# Substitutions in a minibinder directed at FliW

A phenylalanine on a strand of FliW, a flagellar assembly protein from Micrococcales, lay at the centre of the site studied here, among aliphatic side chains and close to an arginine. The binder was a 63-residue miniprotein with two helices. Nothing was tested at the bench: all structures and all effects on binding were computed.

Target sequence: MISSIHFLESLPGLSPATDFDLTSLDDAGLLFSLRGAQDSTRLFAIQPGPYFSEYEPTFGSEVLSALSLDGADDDRRAVLVIVTPSQPDTPATANLLAPLVVNTETGDALQVILEGASWPVRAPLVAA

Starting binder: QILSIKGLIELLDKAHQETIEMMNEKKKEIKEEKGEEAAKEYEQKFFDYLEKMYKYGVIPFLQ

A model of the two together, with the target as the first chain:
Amino acid sequence: MISSIHFLESLPGLSPATDFDLTSLDDAGLLFSLRGAQDSTRLFAIQPGPYFSEYEPTFGSEVLSALSLDGADDDRRAVLVIVTPSQPDTPATANLLAPLVVNTETGDALQVILEGASWPVRAPLVAA
Amino acid sequence: QILSIKGLIELLDKAHQETIEMMNEKKKEIKEEKGEEAAKEYEQKFFDYLEKMYKYGVIPFLQ
């Protein structure tokens, strides 16, 4: 599993940060922290598939080409979504509208807004 | 070995709490070295940064 990622474009509101350490928090590589170079602050991300079974985002050829990916079947393609920890009055949530697409061989990444889809920005992580 | 949703949330919240504890330890160091006002500024910047990260991880169309 990769240990760092390089965003080809800075995330909105996080400019100019483009380089993050990616640390797996579980043995299966489902939950990660992203930590920028200069701060104790961490973002968190998950692989969404095991938790949102109907979530199968697709990406345009321009996104895949920018990340040096050979289309939808490239096994180097990884999808992560940013998650927000629980708060006293809100559950933990996942941003399904704007996934991170990562080339796991190079560490290059982009955040992609899935326009035309109605995926929620704050999808609750709730036990069944 | 797939983490259950409950296990995932517990691990996420634990990791977030550890981040808060690290911030508090750094805040204490700053207070001892530079005083109470500097420590409060550090804490405010930490939470402002978190808010920006979560806000911009949330799509702007929902503001």

The binder's first helix lay across target Leu31, Phe44 and Pro85, its second met target Leu14 and Thr41, and its tail reached target Val121. Each design was made from, and compared with, the best so far, termed the reference.

## Asp13His + Ala15Phe + Tyr56Glu + Leu62Val

These substitutions were predicted to be damaging. Binder Asp13 had hydrogen-bonded to target Ser86, including its backbone, whereas histidine made no lasting contact. Binder Phe15 added packing against target Leu25, but in the tail Val62 lost the leucine's contact with target Val121.

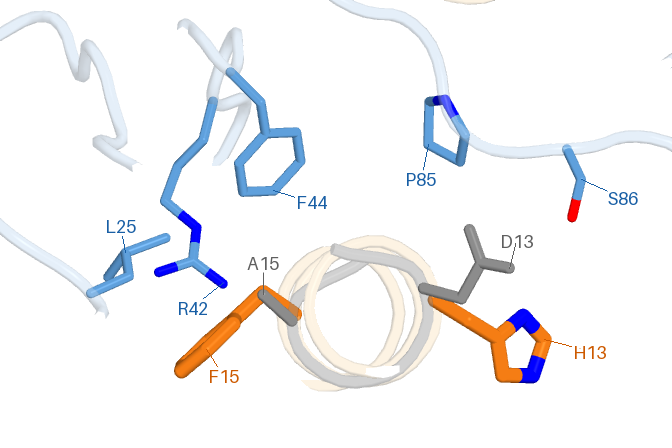
Ala15Phe and Asp13His near target Phe44 and Ser86, with old side chains gray, new ones orange and target residues blue. Dashes in these pictures mark polar contacts in a single prediction; a bond that most other predictions lack is treated as absent in the text.

## Ile9Trp + Asp13His + Thr19Leu + Phe61Ile

The prediction for this design was severely damaging, and it could not be placed reliably on the target. It altered binder residues that had packed against target Ala92 and Leu125 (Ile9) or hydrogen-bonded to target Ser86 (Asp13) and Arg42 (Thr19). Which change mattered was unclear.

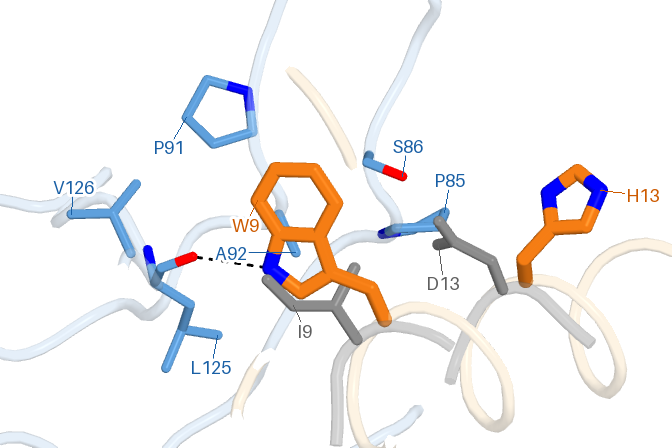
Ile9Trp and Asp13His near target Ser86, Ala92 and Leu125.

## Leu3Tyr + Asp13Thr + His16Met + Ile59Met

Together these changes were predicted to be damaging. Binder Thr13 only grazed target Ser86, and Tyr3 lost a backbone hydrogen bond to target Tyr51. Binder Met59 exchanged target Leu97 and Val121 for Ile113, while Met16 preserved the histidine's packing.

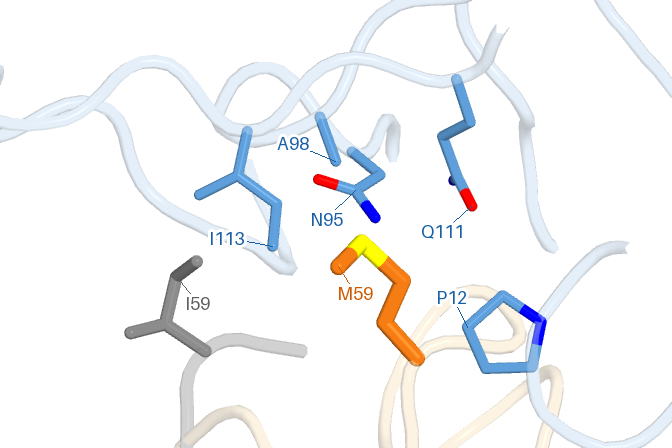
Ile59Met near target Ala98 and Ile113, with the old binder overlaid on the new pose.

## Ile5Pro + Met22Glu + Tyr49Gln + Val58Leu

This combination was predicted to be advantageous and became the reference. Binder Glu22 formed a salt bridge with target Arg35, where methionine had offered no charge. Binder Leu58 traded packing on target Val121 for a backbone hydrogen bond to Asn95. Binder Pro5 and Gln49 touched less of the target than their predecessors, so the new polar contacts may have contributed, although no substitution was isolated.

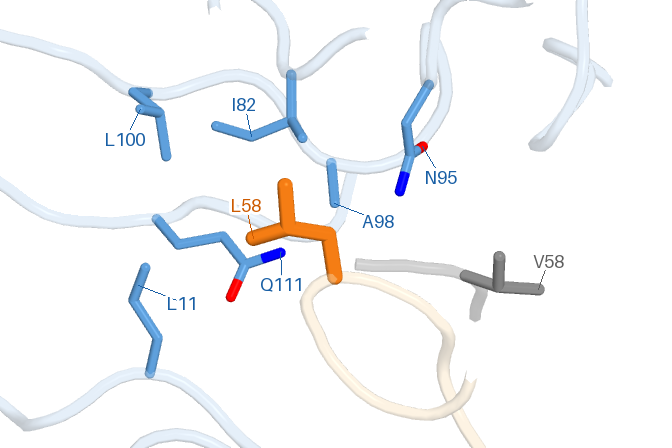
Val58Leu near target Ile82, Asn95 and Ala98, with the old binder overlaid on the new pose.

## Leu8Met + Ile9Phe + Asp13Glu + Leu58Gln

A severely damaging effect was predicted. Binder Met8 kept the leucine's contacts, but Phe9 lost target Val126, and the longer Glu13 bonded to target Ser86 without engaging its backbone. Binder Gln58 lost the bond to target Asn95, perhaps because a polar side chain unsettled the tail.

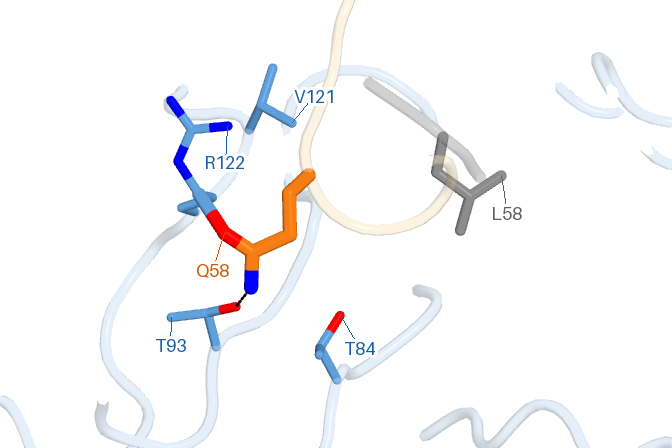
Leu58Gln near target Thr84 and Val121, with the old binder overlaid on the new pose.

## Ile9Leu + Glu22Leu + Tyr54Arg + Pro60Arg

The model predicted this set to be damaging. Uncharged binder Leu22 could not keep the salt bridge to target Arg35. Binder Arg54 lost the ring's packing on target Pro85, a surface suited to aromatic faces, while Leu9 left target Ala92 and Arg60 withdrew from target Ile113.

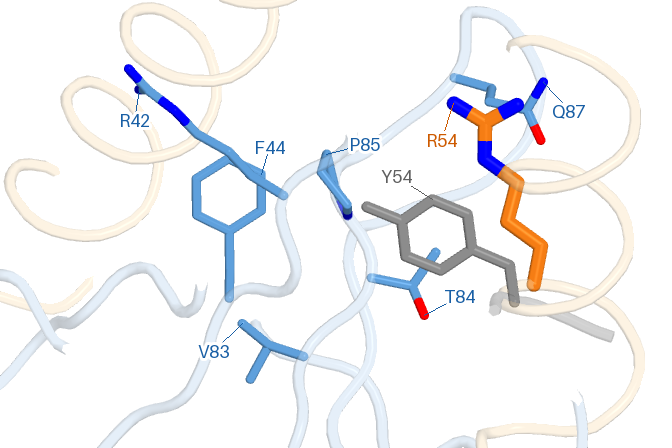
Tyr54Arg near target Thr84, Pro85 and Gln87.

## Leu8Met + Glu22Gln + Tyr56Trp

This design was predicted to be tolerated, leaving the reference in place. Binder Met8 stayed against target Leu31, Ile46 and Tyr51, and Trp56 extended from target Gly13 to Pro12. Binder Gln22 lost the salt bridge, which was therefore either dispensable or compensated.

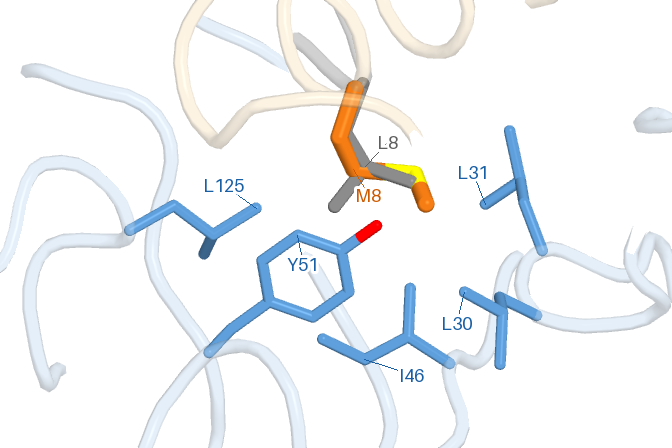
Leu8Met near target Leu31, Ile46 and Tyr51.

## Glu18Asp + Glu22Asp + Gln49Met

These substitutions were predicted to be neutral. The shortened binder Asp18 lost a salt bridge to target Arg42, but Asp22 switched to that arginine from Arg35, apparently standing in for it. Binder Met49 shifted from target Thr41 to Leu14.

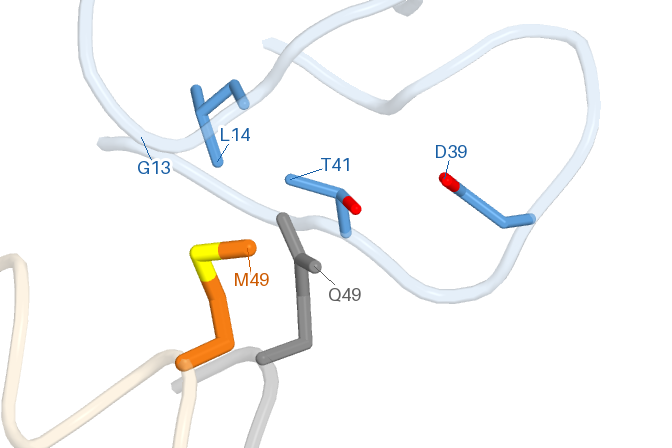
Gln49Met near target Leu14 and Thr41.

## Leu12Phe + Phe46Tyr + Leu58Ile

Here the predicted effect was damaging. Binder Phe12 kept the leucine's partners and added target Thr84, but binder His16 lost target Phe44, possibly reflecting crowding. Binder Tyr46 loosened from target Thr41, and Ile58 lost the bond to target Asn95.

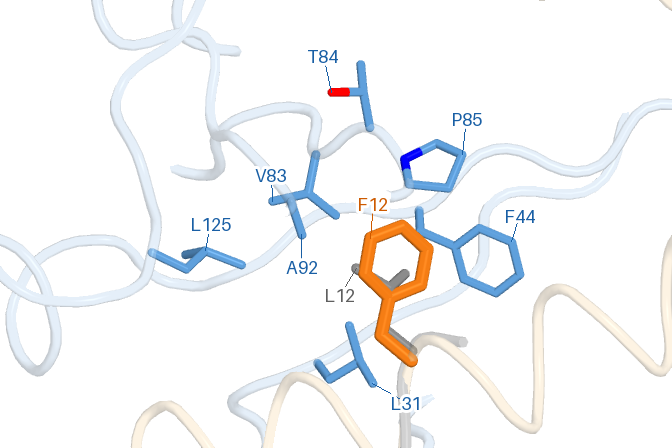
Leu12Phe near target Leu31, Phe44 and Pro85.

## Asp13Asn + Met53Ile + Leu58Val

The three changes were predicted to be tolerated, without displacing the reference. Binder Asn13, similar in shape to aspartate, retained the hydrogen bonds to target Ser86. Binder Ile53 kept target Leu14 and Leu43 but released Thr41, which hydrogen-bonded to binder Gln49. Binder Val58 made only glancing contacts.

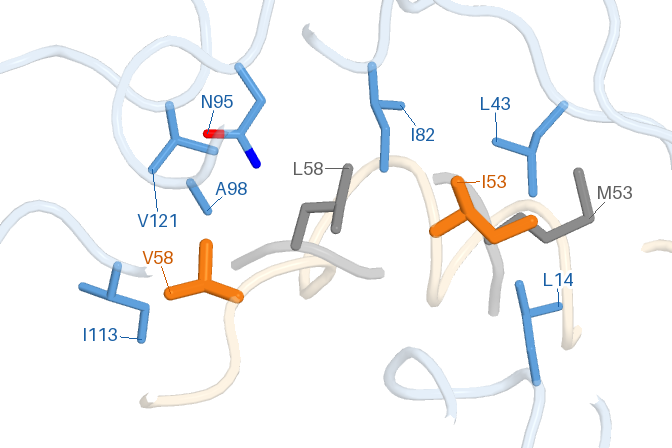
Leu58Val and Met53Ile near target Leu14, Leu43 and Asn95.

## Lys52Arg + Tyr54Phe + Phe61Leu

A neutral effect was predicted. Binder Phe54 packed on target Thr84 and Pro85 as tyrosine had, suggesting that the hydroxyl was unnecessary. Binder Arg52 only brushed target Gly13, against which lysine had packed, and position 61 remained without a steady partner.

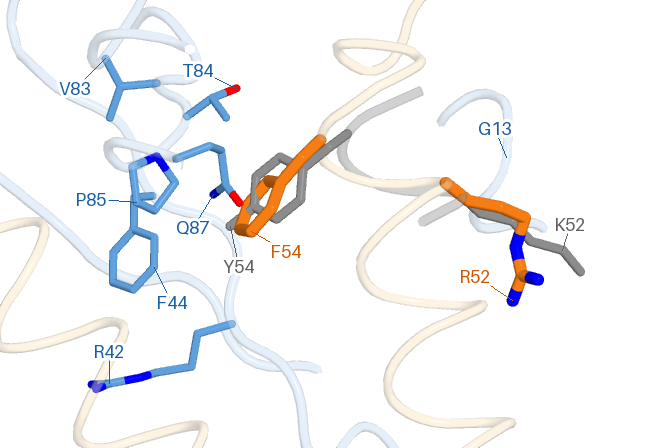
Tyr54Phe and Lys52Arg near target Gly13, Thr84 and Pro85.

## Ile9Thr + Asp13Asn + Met53Ile

This design was predicted to be advantageous and replaced the reference. Binder Asn13 and Ile53 behaved as before, while the smaller Thr9 kept target Ala92 and relinquished Leu125 and Val126, the latter now meeting binder Pro5. Because Asn13 and Ile53 had been neutral alongside Leu58Val, the gain plausibly involved Thr9, the retention of Leu58, or both. Binder Leu58 now rested on target Leu11 and Leu14.

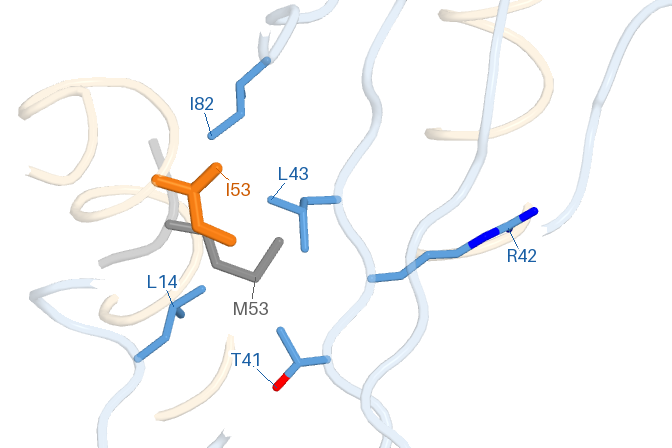
Met53Ile near target Leu14, Thr41 and Leu43.

## Ser4Thr + Lys55Arg + Leu58Phe

The substitutions were predicted to be damaging. Binder Thr4 and Arg55 reproduced the earlier contacts, and Phe58 added target Pro12 and Ile82 to those of leucine. The contacts did not explain the outcome, although the ring may have fitted poorly.

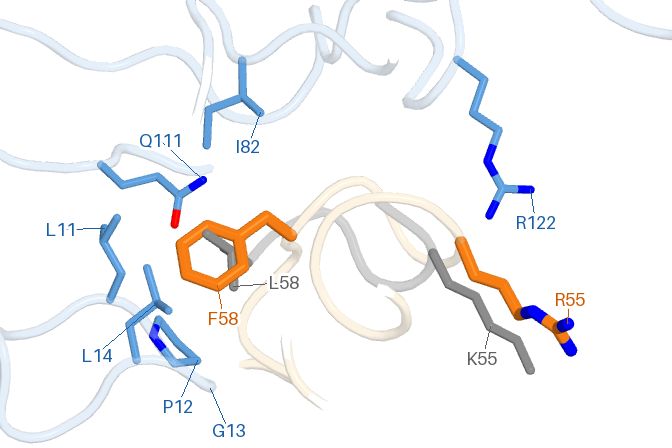
Leu58Phe and Lys55Arg near target Leu11, Ile82 and Arg122.

## Ile2Val + Leu8Ala + Thr9Trp + Tyr54Phe

Predictions marked this combination as severely damaging. Binder Ala8 lost the leucine's packing on target Ile46 and Tyr51, probably leaving that hydrophobic patch underfilled. Binder Trp9 reached target Ser86, Pro91 and the Leu125 backbone, but its bulk may have disturbed the helix's seating. Binder Val2 and Phe54 kept their partners.

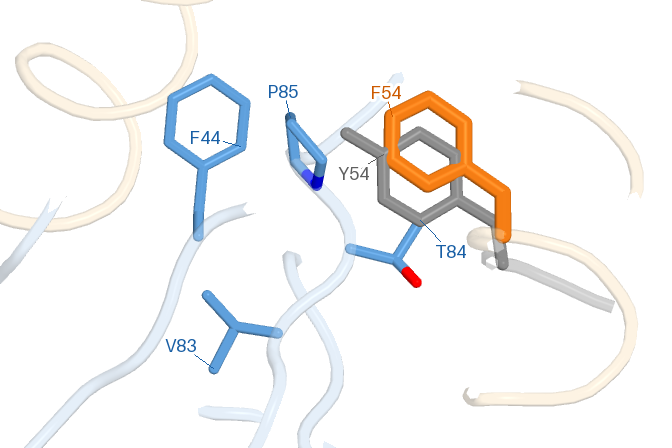
Tyr54Phe near target Thr84 and Pro85.

## Gln1Ser + Leu50Gln + Lys52Arg + Tyr54Phe

An advantageous effect was predicted, making this design the reference. Binder Arg52 hydrogen-bonded to the backbone of target Gly13, and the Phe54 backbone bonded to target Thr84. That pair had earlier been part of a neutral design, however, so binder Ser1 or Gln50 may have mattered, despite only skimming target Ala28 and Arg42, respectively.

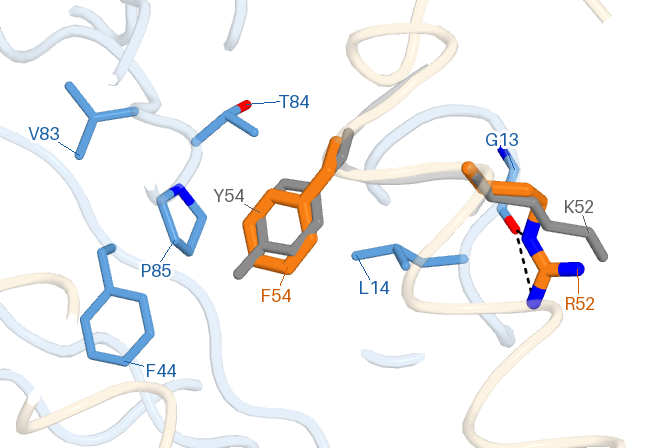
Tyr54Phe and Lys52Arg near target Gly13, Thr84 and Pro85.

## Thr9Tyr + His16Phe + Glu22Gln

This set was predicted to be severely damaging. Yet binder Tyr9 gained target Leu125, Phe16 gained target Phe44, and Gln22 still engaged target Arg35, by a hydrogen bond instead of a salt bridge. The contacts gave little explanation, but every design with an aromatic residue at binder position 9 had fared very poorly, suggesting limited room.

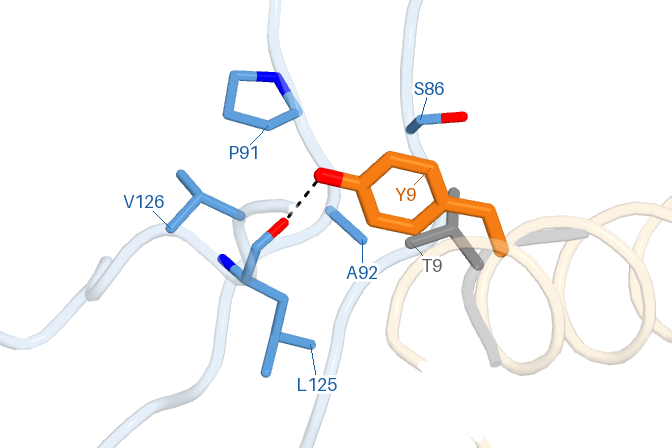
Thr9Tyr near target Pro91, Ala92 and Leu125.

## Ala15Gly + Gln50Leu + Lys55Phe + Leu58Phe

The model predicted these changes to be damaging. Binder Gly15 lost alanine's packing on target Phe44 and its backbone bond to target Arg42; glycine also tends to destabilize helices. Binder Leu50 had no steady partner. The Phe55 backbone bonded to target Arg122, and Phe58 again broadened its contacts, without evident benefit.

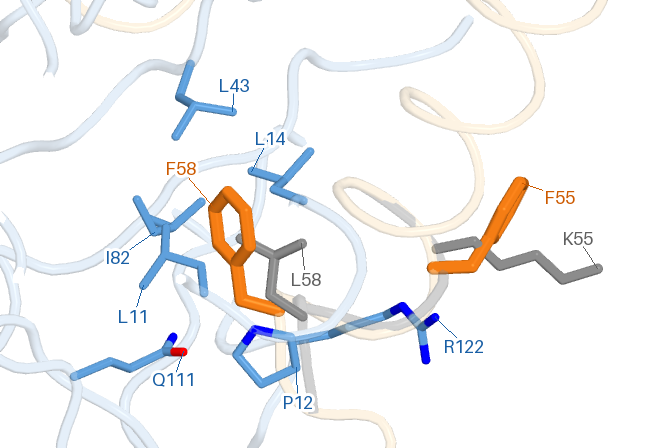
Leu58Phe and Lys55Phe near target Leu14, Ile82 and Arg122.

## Ile2Leu + Arg52Lys + Phe54Tyr

These substitutions were predicted to be tolerated, and the reference stood. Binder Leu2 still packed on target Leu30. The reversions removed the hydrogen bonds to target Gly13 and Thr84 but preserved the packing, implying that those bonds contributed little.

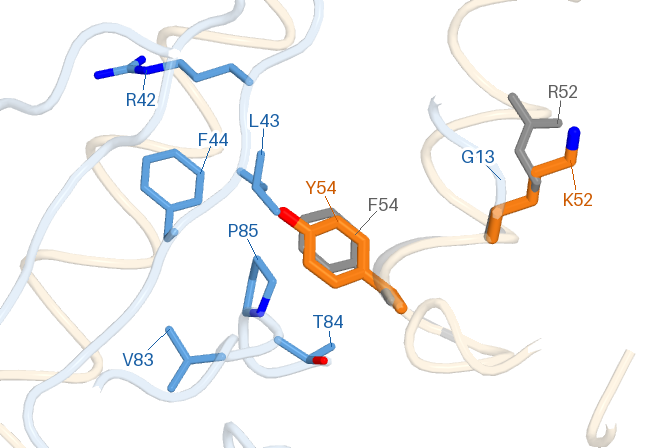
Phe54Tyr and Arg52Lys near target Gly13, Thr84 and Pro85.

## The final design and the preferences of the site

The best design was the one that added Gln1Ser + Leu50Gln + Lys52Arg + Tyr54Phe to Ile5Pro + Met22Glu + Tyr49Gln + Val58Leu and Ile9Thr + Asp13Asn + Met53Ile. It was predicted to be far better than the start, with a confidently modelled interface.

Final binder: SILSPKGLTELLNKAHQETIEEMNEKKKEIKEEKGEEAAKEYEQKFFDQQERIFKYGLIPFLQ

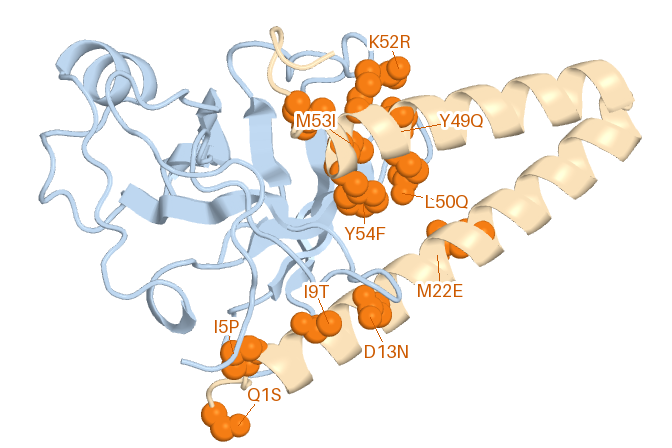
The final complex, with the target pale blue, the binder pale orange and side chains differing from the start as orange spheres.

Because substitutions came in groups, individual preferences remained inferences. On the binder's first helix, the predictions favored leucine or methionine at position 8 against target Ile46 and Tyr51, leucine at 12 against target Leu31 and Phe44, and alanine at 15. They favored a small threonine at 9 beside target Ala92, and asparagine or aspartate at 13 to bond with target Ser86. An acid at 22 suited the target's arginines, although glutamine was tolerated once.

Further along the binder, the predictions favored isoleucine or methionine at 53 against target Leu14 and Leu43, phenylalanine or tyrosine at 54 on target Pro85, and leucine at 58 among target Leu11, Leu14 and Ile82. They weighed most heavily against aromatic residues at binder position 9, and also against shrinking 8 or 15, losing the Ser86 bonds at 13, and placing phenylalanine or glutamine at 58. Larger side chains that merely touched more of this target were repeatedly found in designs predicted to be worse.